The starting design is a nanobody modelled against the SprT-like domain-containing protein of Hoylesella nanceiensis, resting on a patch of helices and loops mainly through its CDR2. The structures and binding effects described here all come from prediction; none has been measured.

Target sequence: MTVNIEWIAQQFELFNALYFDKVLPTPLFLVSKTKTKLGWFVHKKRFTFRGFRSYDYKIGMSTHYQFTERQAKNILLHEMIHFYIAFKNIKDKSAHGPVFKRLMNQFNNEFGWELTVSVNTKDYKTNETASSAKAKKIKERLILAIE

Starting nanobody: QVQLVESGGGLVQAGDSLRLSCAASGRTIGILAMAWFRQAPGKEREFVAAIKSILRSTYYADSVRGRFTISKDNAKNTVNLRMNSLKSEDTAIYYCAAMLATSGLILDLPENYDYWGQGTQVTVSS

Predicted structure:
């Protein structure tokens, strides 16, 4: 499948309800034809002239790849762990530090997900045609990081 | 198949404390929540407490809030119910139950639980 905003939003609400007690606010959902990231999470502070007010939260997923439904769900859930850590202001030593890895391992051990820090996309199908020279270069690359 | 085995029931006096344990074994993948229900003679099963797997959020019936504590031991796949300040009204068979992630989101409905233990008797005398 190629992901779209409607699918991402629906799966986000389901996972938020199932796993995160509905505590995560709805972020801005994005799609991009990026070849180097499967998914990403961004948070930025918003400031007003009256001081700090809120965070902008964004979750994005790549449309360059044709994912299986399970692959797409694993990528989204990975980004939701980042979102949860940021939203709860939980300190971790790095983006994929001990706190992230503990949650990742819980999801894998307790629900059979296949969350990872990075993914090898060598065997992934893409939406690019044979005329794309950059697509040929990228299929030989190593594991892409999920952010 | 998931197997749930309760332990720790018994006869106690009002004001005493008791600890129930529920050991989960078999194919435990996909358990969203584990809960305790109880059934007194001639009454319907009622919700006591639940704990969700990932965040370990806890939920209690009003009748036990502040007296009972549910907890989970990740390493042993065991859910515990510590019952303090027991009353005669707490006399019941206590059942452990497990909810799959696909079954529902309402934790106090017995219909949403896919696996049940055999129960353990708790009797609180005056």
């Amino acid at each position: 499948m190629t992901v779209n905003i409607e699918w991402i939003a629906q799966q986000f609400e389901l996972f938020n309800a199932l796993y995160f007690d509905k505590v995560l606010p709805t972020p801005l959902f994005l799609v991009s034809k990026t070849k180097t990231k499967l998914g990403w999470f961004v948070h930025k502070k918003r400031f007003t002239f009256r001081g700090f007010r809120s965070y902008d939260y964004k979750i994005g997923m790549s449309t360059h790849y044709q994912f299986t439904e399970r692959q797409a769900k694993n990528i989204l859930l990975h980004e939701m762990i980042h979102f949860y850590i940021a939203f709860k202001n939980i300190k971790d030593k790095s983006a994929h530090g001990p706190v992230f890895k503990r949650l990742m391992n819980q999801f894998n051990n307790e629900f059979g997900w296949e969350l990872t820090v990075s993914v090898n996309t060598k065997d992934y199908k893409t939406n690019e045609t044979a005329s794309s020279a950059k697509a040929k270069k990228i299929k030989e690359r190593l594991i892409l990081a999920i952010e | 198949q998931v197997q749930l085995v309760e332990s720790g029931g018994g006869l106690v006096q009002a004001g005493d404390s008791l600890r129930l344990s529920c050991a989960a074994s078999g194919r435990t993948i996909g358990i969203l929540a584990m809960a305790w229900f109880r059934q007194a003679p001639g009454k319907e099963r009622e919700f006591v407490a639940a704990i969700k797997s990932i965040l370990r959020s806890t939920y209690y019936a009003d009748s036990v809030r502040g007296r009972f504590t549910i907890s989970k031991d990740n390493a042993k796949n065991t859910v515990n119910l510590r019952m303090n300040s027991l009353k005669s009204e707490d006399t019941a068979i206590y059942y452990c139950a497990a909810m799959l992630a696909t079954s529902g989101l309402i934790l106090d409905l017995p219909e949403n639980y896919d696996y049940w233990g055999q129960g353990t008797q708790v009797t609180v005398s005056s």

Numbering runs sequentially along each chain, without an antibody scheme, and mutations always belong to the nanobody. In CDR2, Ile54 lies against the target's Gln106, Phe107 and Phe111, with a backbone hydrogen bond to Gln106. Ser53 also meets Phe111, while Leu55 rests on the target's Phe20 and Tyr84. The target's Asp21 takes a salt bridge from Lys52 and hydrogen bonds from Ser57 and Tyr59.

In CDR1, Ile29 touches the target's Glu110 and Phe111, and Gly30 bonds backbone to backbone with Glu110, which also pairs with framework Lys72. From CDR3, Ala101 reaches Phe111 and Leu105 covers the target's Ala17 and Leu18. Each candidate is built from the best design so far and compared with it.

What does G30M/L55S/Y59L do to the starting design? The candidate is far inferior by the score. No reliable pose emerges, so its contacts are unknown. The mutations replace the glycine bonded to the target's Glu110, shrink the leucine on Phe20 and Tyr84, and remove a hydroxyl directed at Asp21. Any of these could matter.

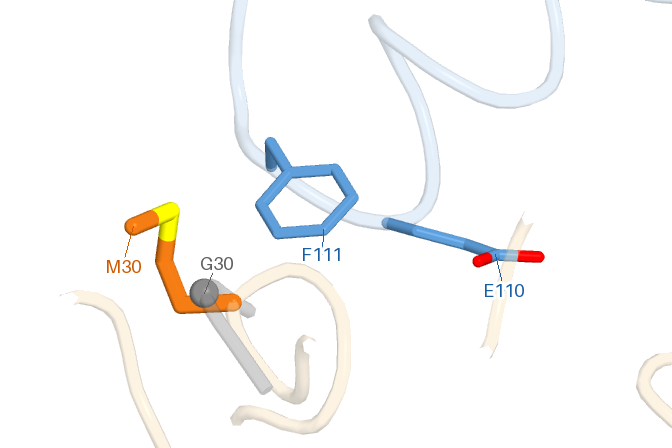
G30M laid onto the earlier pose near Glu110 and Phe111, with the old side chain gray, the new one orange and target residues blue. These views use one predicted model apiece and draw its polar contacts as dashes; some don't hold up in repeat predictions, and the text doesn't count them.

How does A101P/L105V/I106S, all in CDR3, compare? By the score it is about level, and it is not kept. Pro101 meets the target's Leu18 where alanine met Phe111, the shorter Val105 only grazes Ala17 and Leu18, and nanobody position 106 stays free of steady contact. Leu32 gains the target's Tyr19 and Phe111, while Ile54 gains Glu110 but loses its bond to Gln106. Gains and losses may cancel.

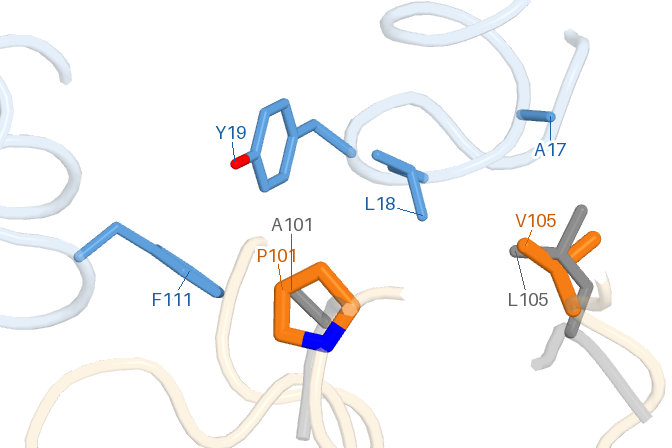
L105V and A101P beside the target's Ala17, Leu18, Y19's ring and Phe111.

What happens with L55H/S57N in CDR2? The score rates it far inferior. The model cannot place it with confidence. Histidine puts a polar ring where leucine lay on the target's Phe20 and Tyr84, and asparagine may not reproduce serine's short reach to Asp21.

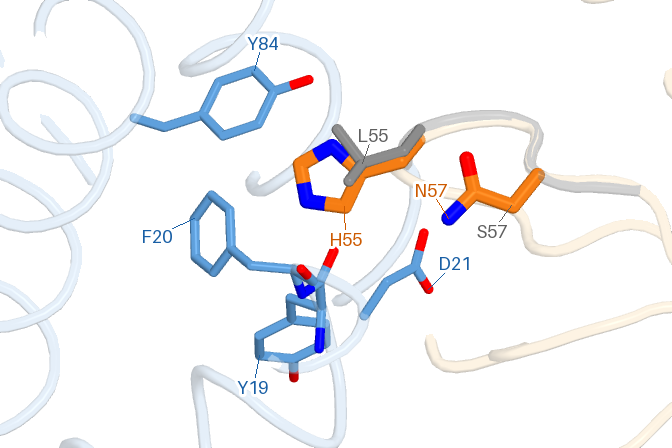
L55H and S57N laid onto the earlier pose near the target's Phe20, Asp21 and Tyr84.

What comes of G30S/I54T? This pair is far inferior by the score. Its docking is uncertain. Threonine keeps isoleucine's branching but offers less hydrocarbon to the target's Phe107 and Phe111. Serine restricts the flexible backbone that bonded to Glu110, so either mutation could be responsible.

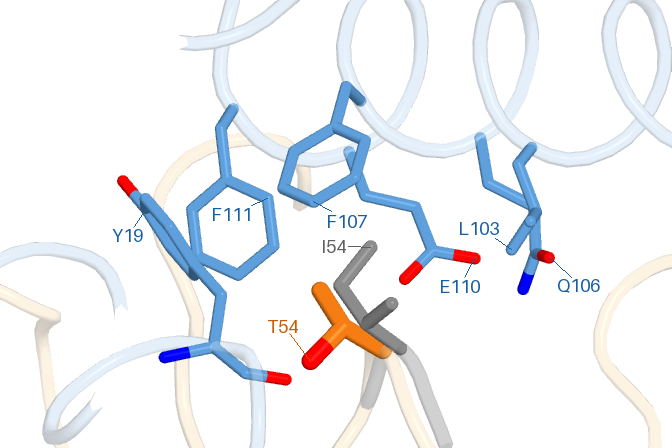
I54T laid onto the earlier pose among the target's Gln106, Phe107 and Phe111.

How does L55A/A101I fare? By the score, the candidate is far inferior. There is no dependable pose to inspect. Alanine probably leaves the target's Phe20 and Tyr84 poorly covered, while isoleucine may be too bulky where Ala101 met Phe111.

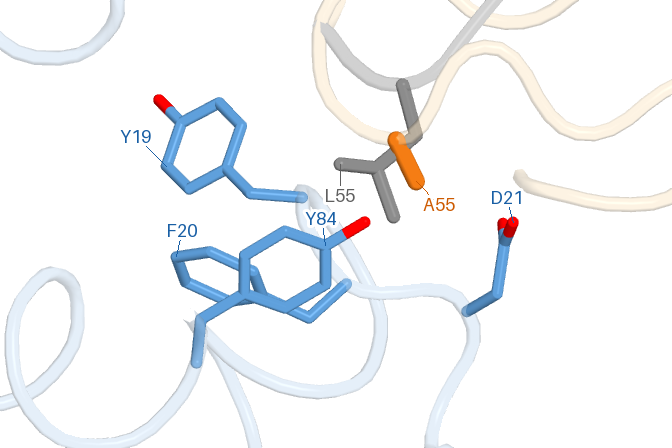
L55A beside the target's Phe20 and Tyr84.

What is the effect of G30S/L55M? The result is far inferior by the score. Again the nanobody finds no convincing placement. Methionine preserves a hydrophobic side chain for the target's Phe20 and Tyr84, so suspicion leans toward losing Gly30 beside Glu110, although the two effects are not separated.

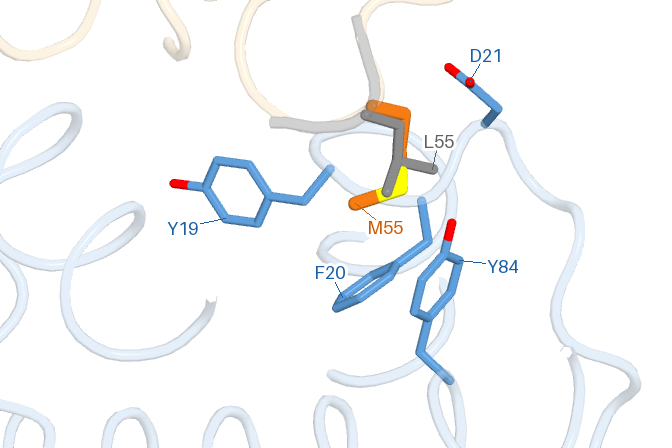
L55M near the target's Phe20, Asp21 and Tyr84.

Where does K52R/L55D land? It is far inferior by the score. The prediction settles on no clear pose. Arginine retains the positive charge that paired with the target's Asp21. Aspartate, however, brings a negative charge to the rings of Phe20 and Tyr84, close to that same acid, which plausibly costs both packing and charge complementarity.

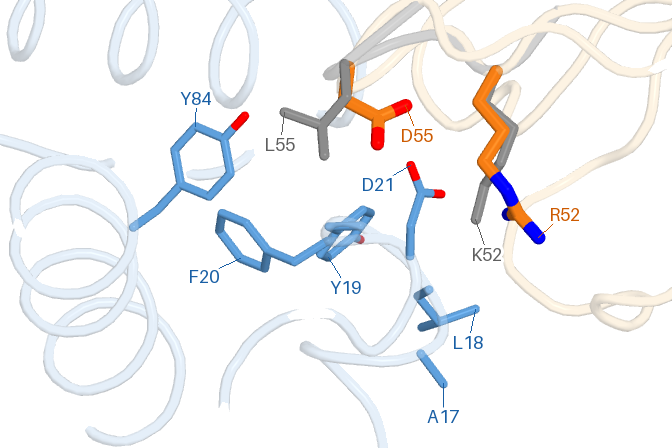
K52R and L55D laid onto the earlier pose around the target's Phe20, Asp21 and Tyr84.

And what of K52R/L55M? This candidate is superior by the score and becomes the best design so far. Arg52 keeps the salt bridge to the target's Asp21, lies against that residue, and hydrogen bonds to the backbone of Ala17 and Leu18. Its broad, charged tip can serve several acceptors at once. Met55 holds Phe20 and Tyr84 and also touches Asp21. Ile54 gains a backbone bond to Glu110, while Tyr59 loses its bond to Asp21.

Both mutations carry forward. Each appeared earlier with a different partner, which suggests that those partners, G30S and L55D, were the trouble.

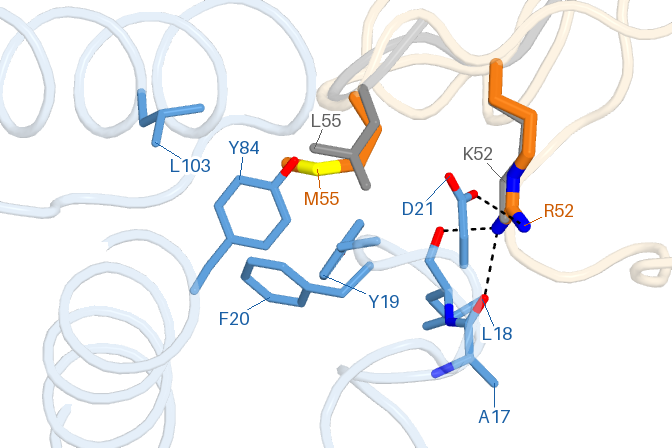
L55M and K52R with the target's Ala17, Leu18, Phe20, Asp21 and Tyr84.

What does L32V/S53N do on this new background? The score finds it far inferior. Its position on the target is unresolved. Valine shortens the CDR1 side chain that reached the target's Leu18, and asparagine puts a larger polar group against Phe111. Both could disturb hydrophobic packing.

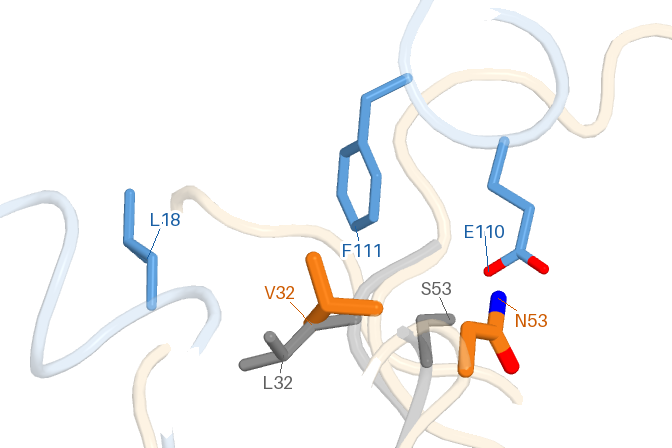
L32V and S53N laid onto the earlier pose near the target's Leu18 and Phe111.

How does R56G/A101G compare? The score is essentially unchanged, and the best design so far stays. Gly56 gives up the salt bridge that Arg56 makes with the target's Glu110, and Gly101 loses a faint touch on Leu18 and Phe111. Ile54 drops its bond to Glu110, while Leu32 picks up Phe111. Neither removed side chain appears essential.

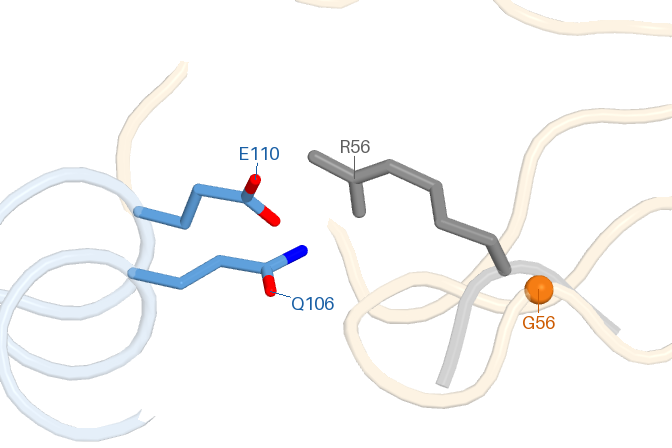
R56G beside the target's Gln106 and Glu110.

What follows from I29Y/L32Y/I54F? By the score this is far inferior. No trustworthy complex is predicted. Ile29 lay on the target's Phe111, Leu32 on Leu18, and Ile54 on Gln106, Phe107 and Phe111. Three rigid rings may crowd a surface that the smaller aliphatic side chains already fit.

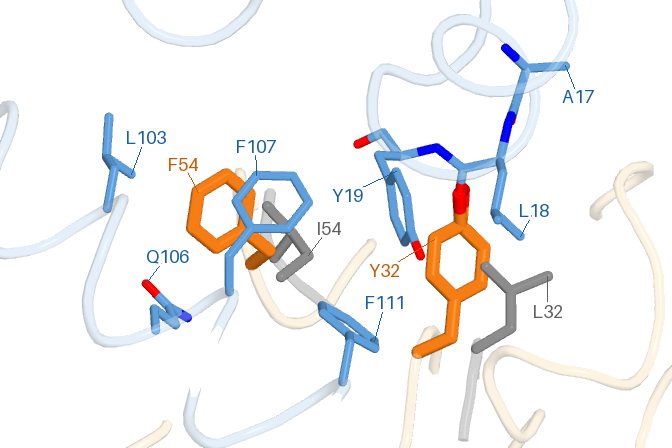
I54F and L32Y near the target's Leu18, Phe107 and Phe111.

How does G30N/R52P turn out? The candidate proves far inferior by the score. It cannot be docked with any certainty. Proline has neither the charge for the target's Asp21 nor the donors for the backbone of Ala17 and Leu18, and it constrains CDR2. Asparagine also displaces the glycine next to Glu110.

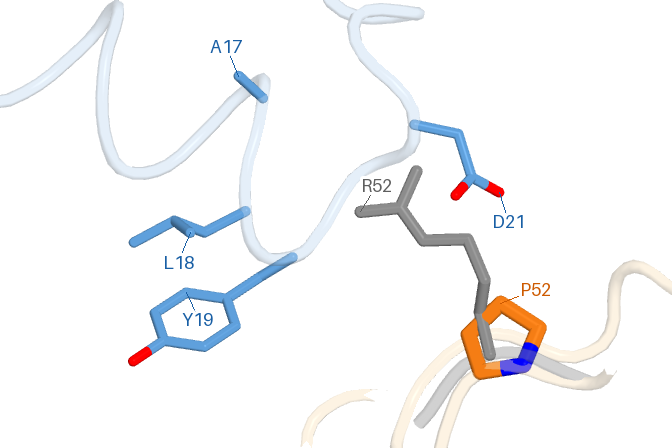
R52P laid onto the earlier pose beside the target's Ala17, Leu18 and Asp21.

What about G30K/I54Q/S57H? It is inferior by the score. The nanobody adopts a different pose, in which Lys30 has no steady partner. Gln54 leaves the target's Gln106, Phe107 and Phe111 and only brushes Asp21, while His57 sits on Glu110 and Phe111, where serine had bonded to Asp21. A polar residue at 54 may fail to anchor the original arrangement.

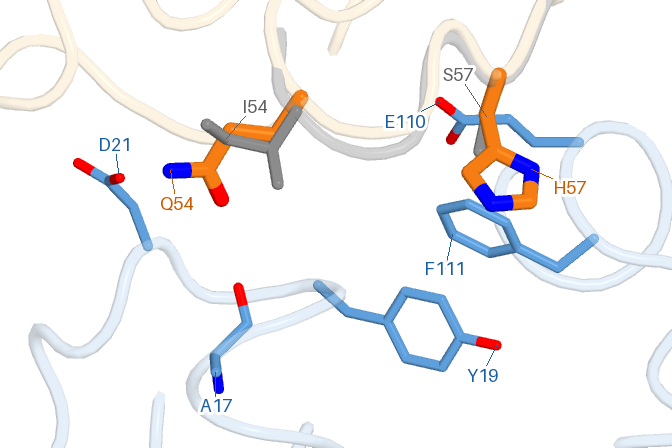
I54Q and S57H near the target's Asp21, Glu110 and Phe111, with the earlier nanobody laid onto the new pose.

What does S53A/L105T bring? The score rates it superior, and both mutations enter the best design so far. Ala53 meets the target's Phe111 as serine did. Thr105 only skims Leu18, where leucine had rested on Ala17, and Arg52 stops packing against Asp21 while keeping its salt bridge. These contacts do not explain the gain. Removing a hydroxyl beside a phenyl ring might help, but that mutation is not tested alone.

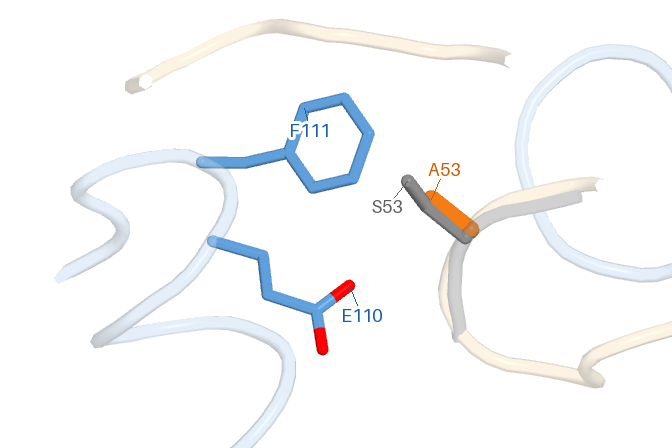
S53A beside the target's Glu110 and Phe111.

How does G30I/I54Y/M55L fare? This combination is far inferior by the score. The model offers no firm pose. Leucine has already fitted against the target's Phe20 and Tyr84, so the likelier causes are a branched residue replacing glycine at Glu110 and a bulky tyrosine crowding Phe107 and Phe111.

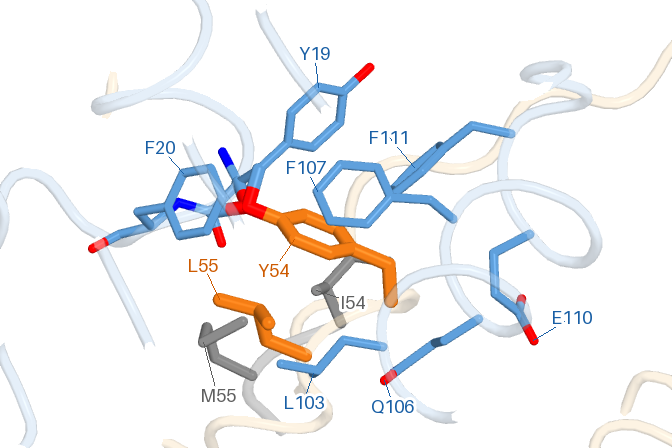
I54Y and M55L among the target's Phe20, Gln106, Phe107 and Phe111.

What happens when R52K/M55L restores two starting residues? By the score, the candidate is inferior. Lys52 retains the salt bridge to the target's Asp21 and the bond to Leu18's backbone, but loses Ala17. Leu55 keeps Phe20 and Tyr84 without touching Asp21, and Ile54 loses both backbone bonds, to Gln106 and Glu110. Tyr59 regains Asp21, and Ala53 and Lys72 engage Glu110, evidently without making up the difference.

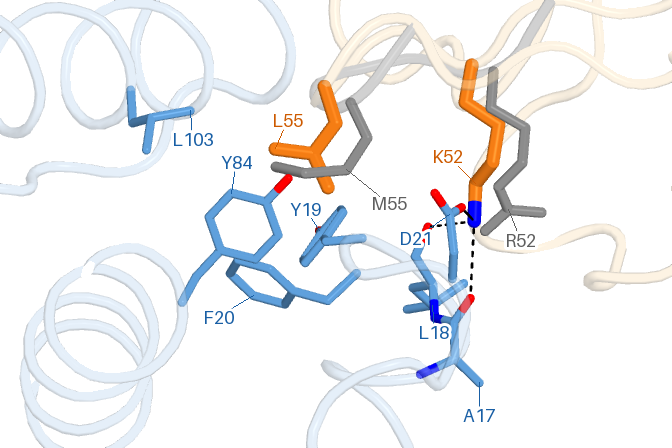
M55L and R52K with the target's Ala17, Leu18, Phe20, Asp21 and Tyr84.

What is the outcome of M55L/G104D/T105L? It is superior by the score, and all three mutations are carried forward. Leu55 again covers the target's Phe20 and Tyr84 and lets go of Asp21. Leu105 turns threonine's faint contact into packing on Ala17 and Leu18, while Asp104, like the glycine before it, has no steady partner. Leu32 gains Phe111, Ile54 gains Tyr19, and Arg52 lies against Asp21 once more.

Fuller hydrophobic coverage is a plausible reason, though no single mutation can be credited. Since M55L is tolerated here, the preceding loss probably owed more to giving up Arg52.

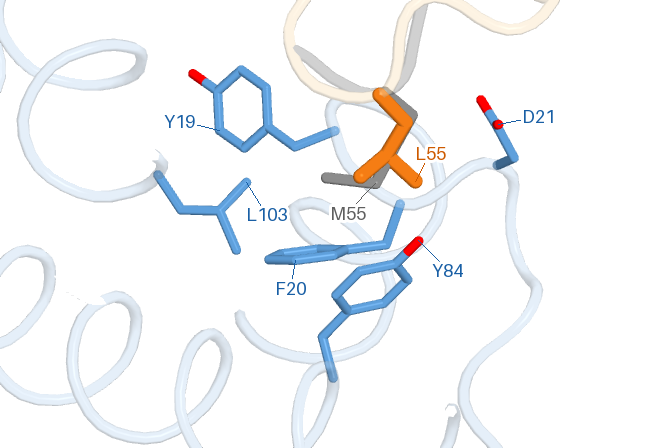
M55L beside the target's Phe20, Asp21 and Tyr84.

How does R56P/Y59W/L105P compare? The score places it as far inferior. Pro56 loses the salt bridge to the target's Glu110, and Pro105 keeps Ala17 but not Leu18. Trp59 rests on Asp21, which tyrosine hardly reached, and Leu55 gains the target's Leu103. However, Ala53 leaves Phe111 and Ile54 loses both backbone bonds. Glycine was tolerated at 56, so proline's distortion of CDR2 is a likelier cause than the missing charge.

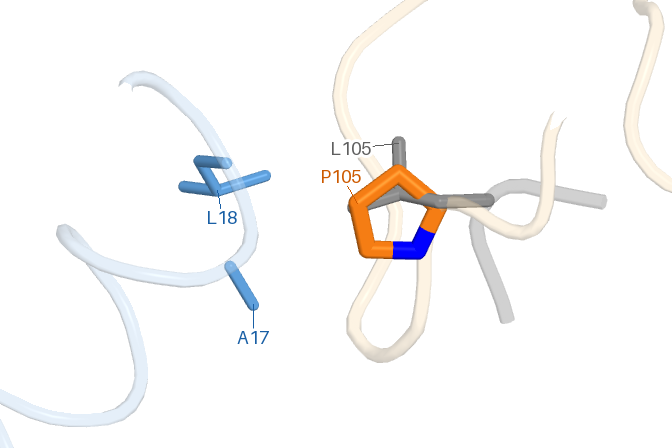
L105P beside the target's Ala17 and Leu18.

The best design overall is the one produced by M55L/G104D/T105L. With positions 55 and 105 back at leucine, it differs from the start by K52R/S53A/G104D. It is far superior to the start by the score, and its interface is predicted with confidence.

Final nanobody: QVQLVESGGGLVQAGDSLRLSCAASGRTIGILAMAWFRQAPGKEREFVAAIRAILRSTYYADSVRGRFTISKDNAKNTVNLRMNSLKSEDTAIYYCAAMLATSDLILDLPENYDYWGQGTQVTVSS

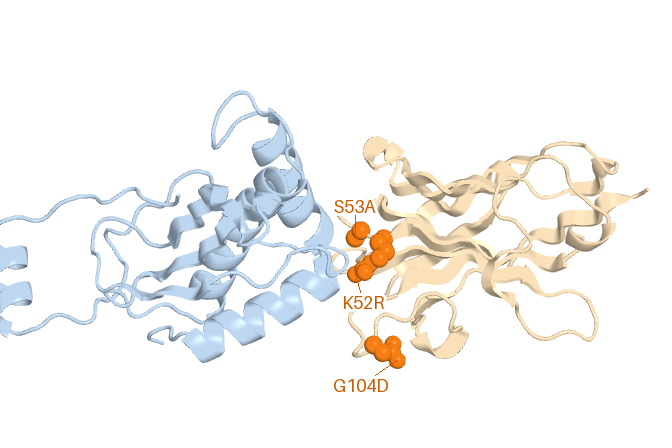
The whole final complex, with the target pale blue, the nanobody pale orange and side chains that differ from the start as orange spheres.

For this target, the predictions favor a CDR2 that combines hydrophobic packing with a well-placed positive charge. Arginine at 52 pairs with the target's Asp21 and bonds to the backbone of Ala17 and Leu18, with Ser57 adding a bond to Asp21. Position 53 suits a small residue such as alanine against Phe111. Isoleucine at 54 covers Tyr19, Phe107 and Phe111 while its backbone bonds to Gln106 and Glu110, and leucine or methionine at 55 covers Phe20 and Tyr84.

Around this core, the predictions favor glycine at 30 beside the target's Glu110, and aliphatic residues at 29 and 32 against Phe111 and Leu18. Leucine at 105 fits Ala17 and Leu18, though valine and threonine are tolerated, and the Arg56 salt bridge appears optional. They disfavor replacing Gly30, polar or aromatic residues at 54, small, polar or charged residues at 55, and proline at 52 or 56. Because every candidate combines mutations, each of these preferences remains an inference.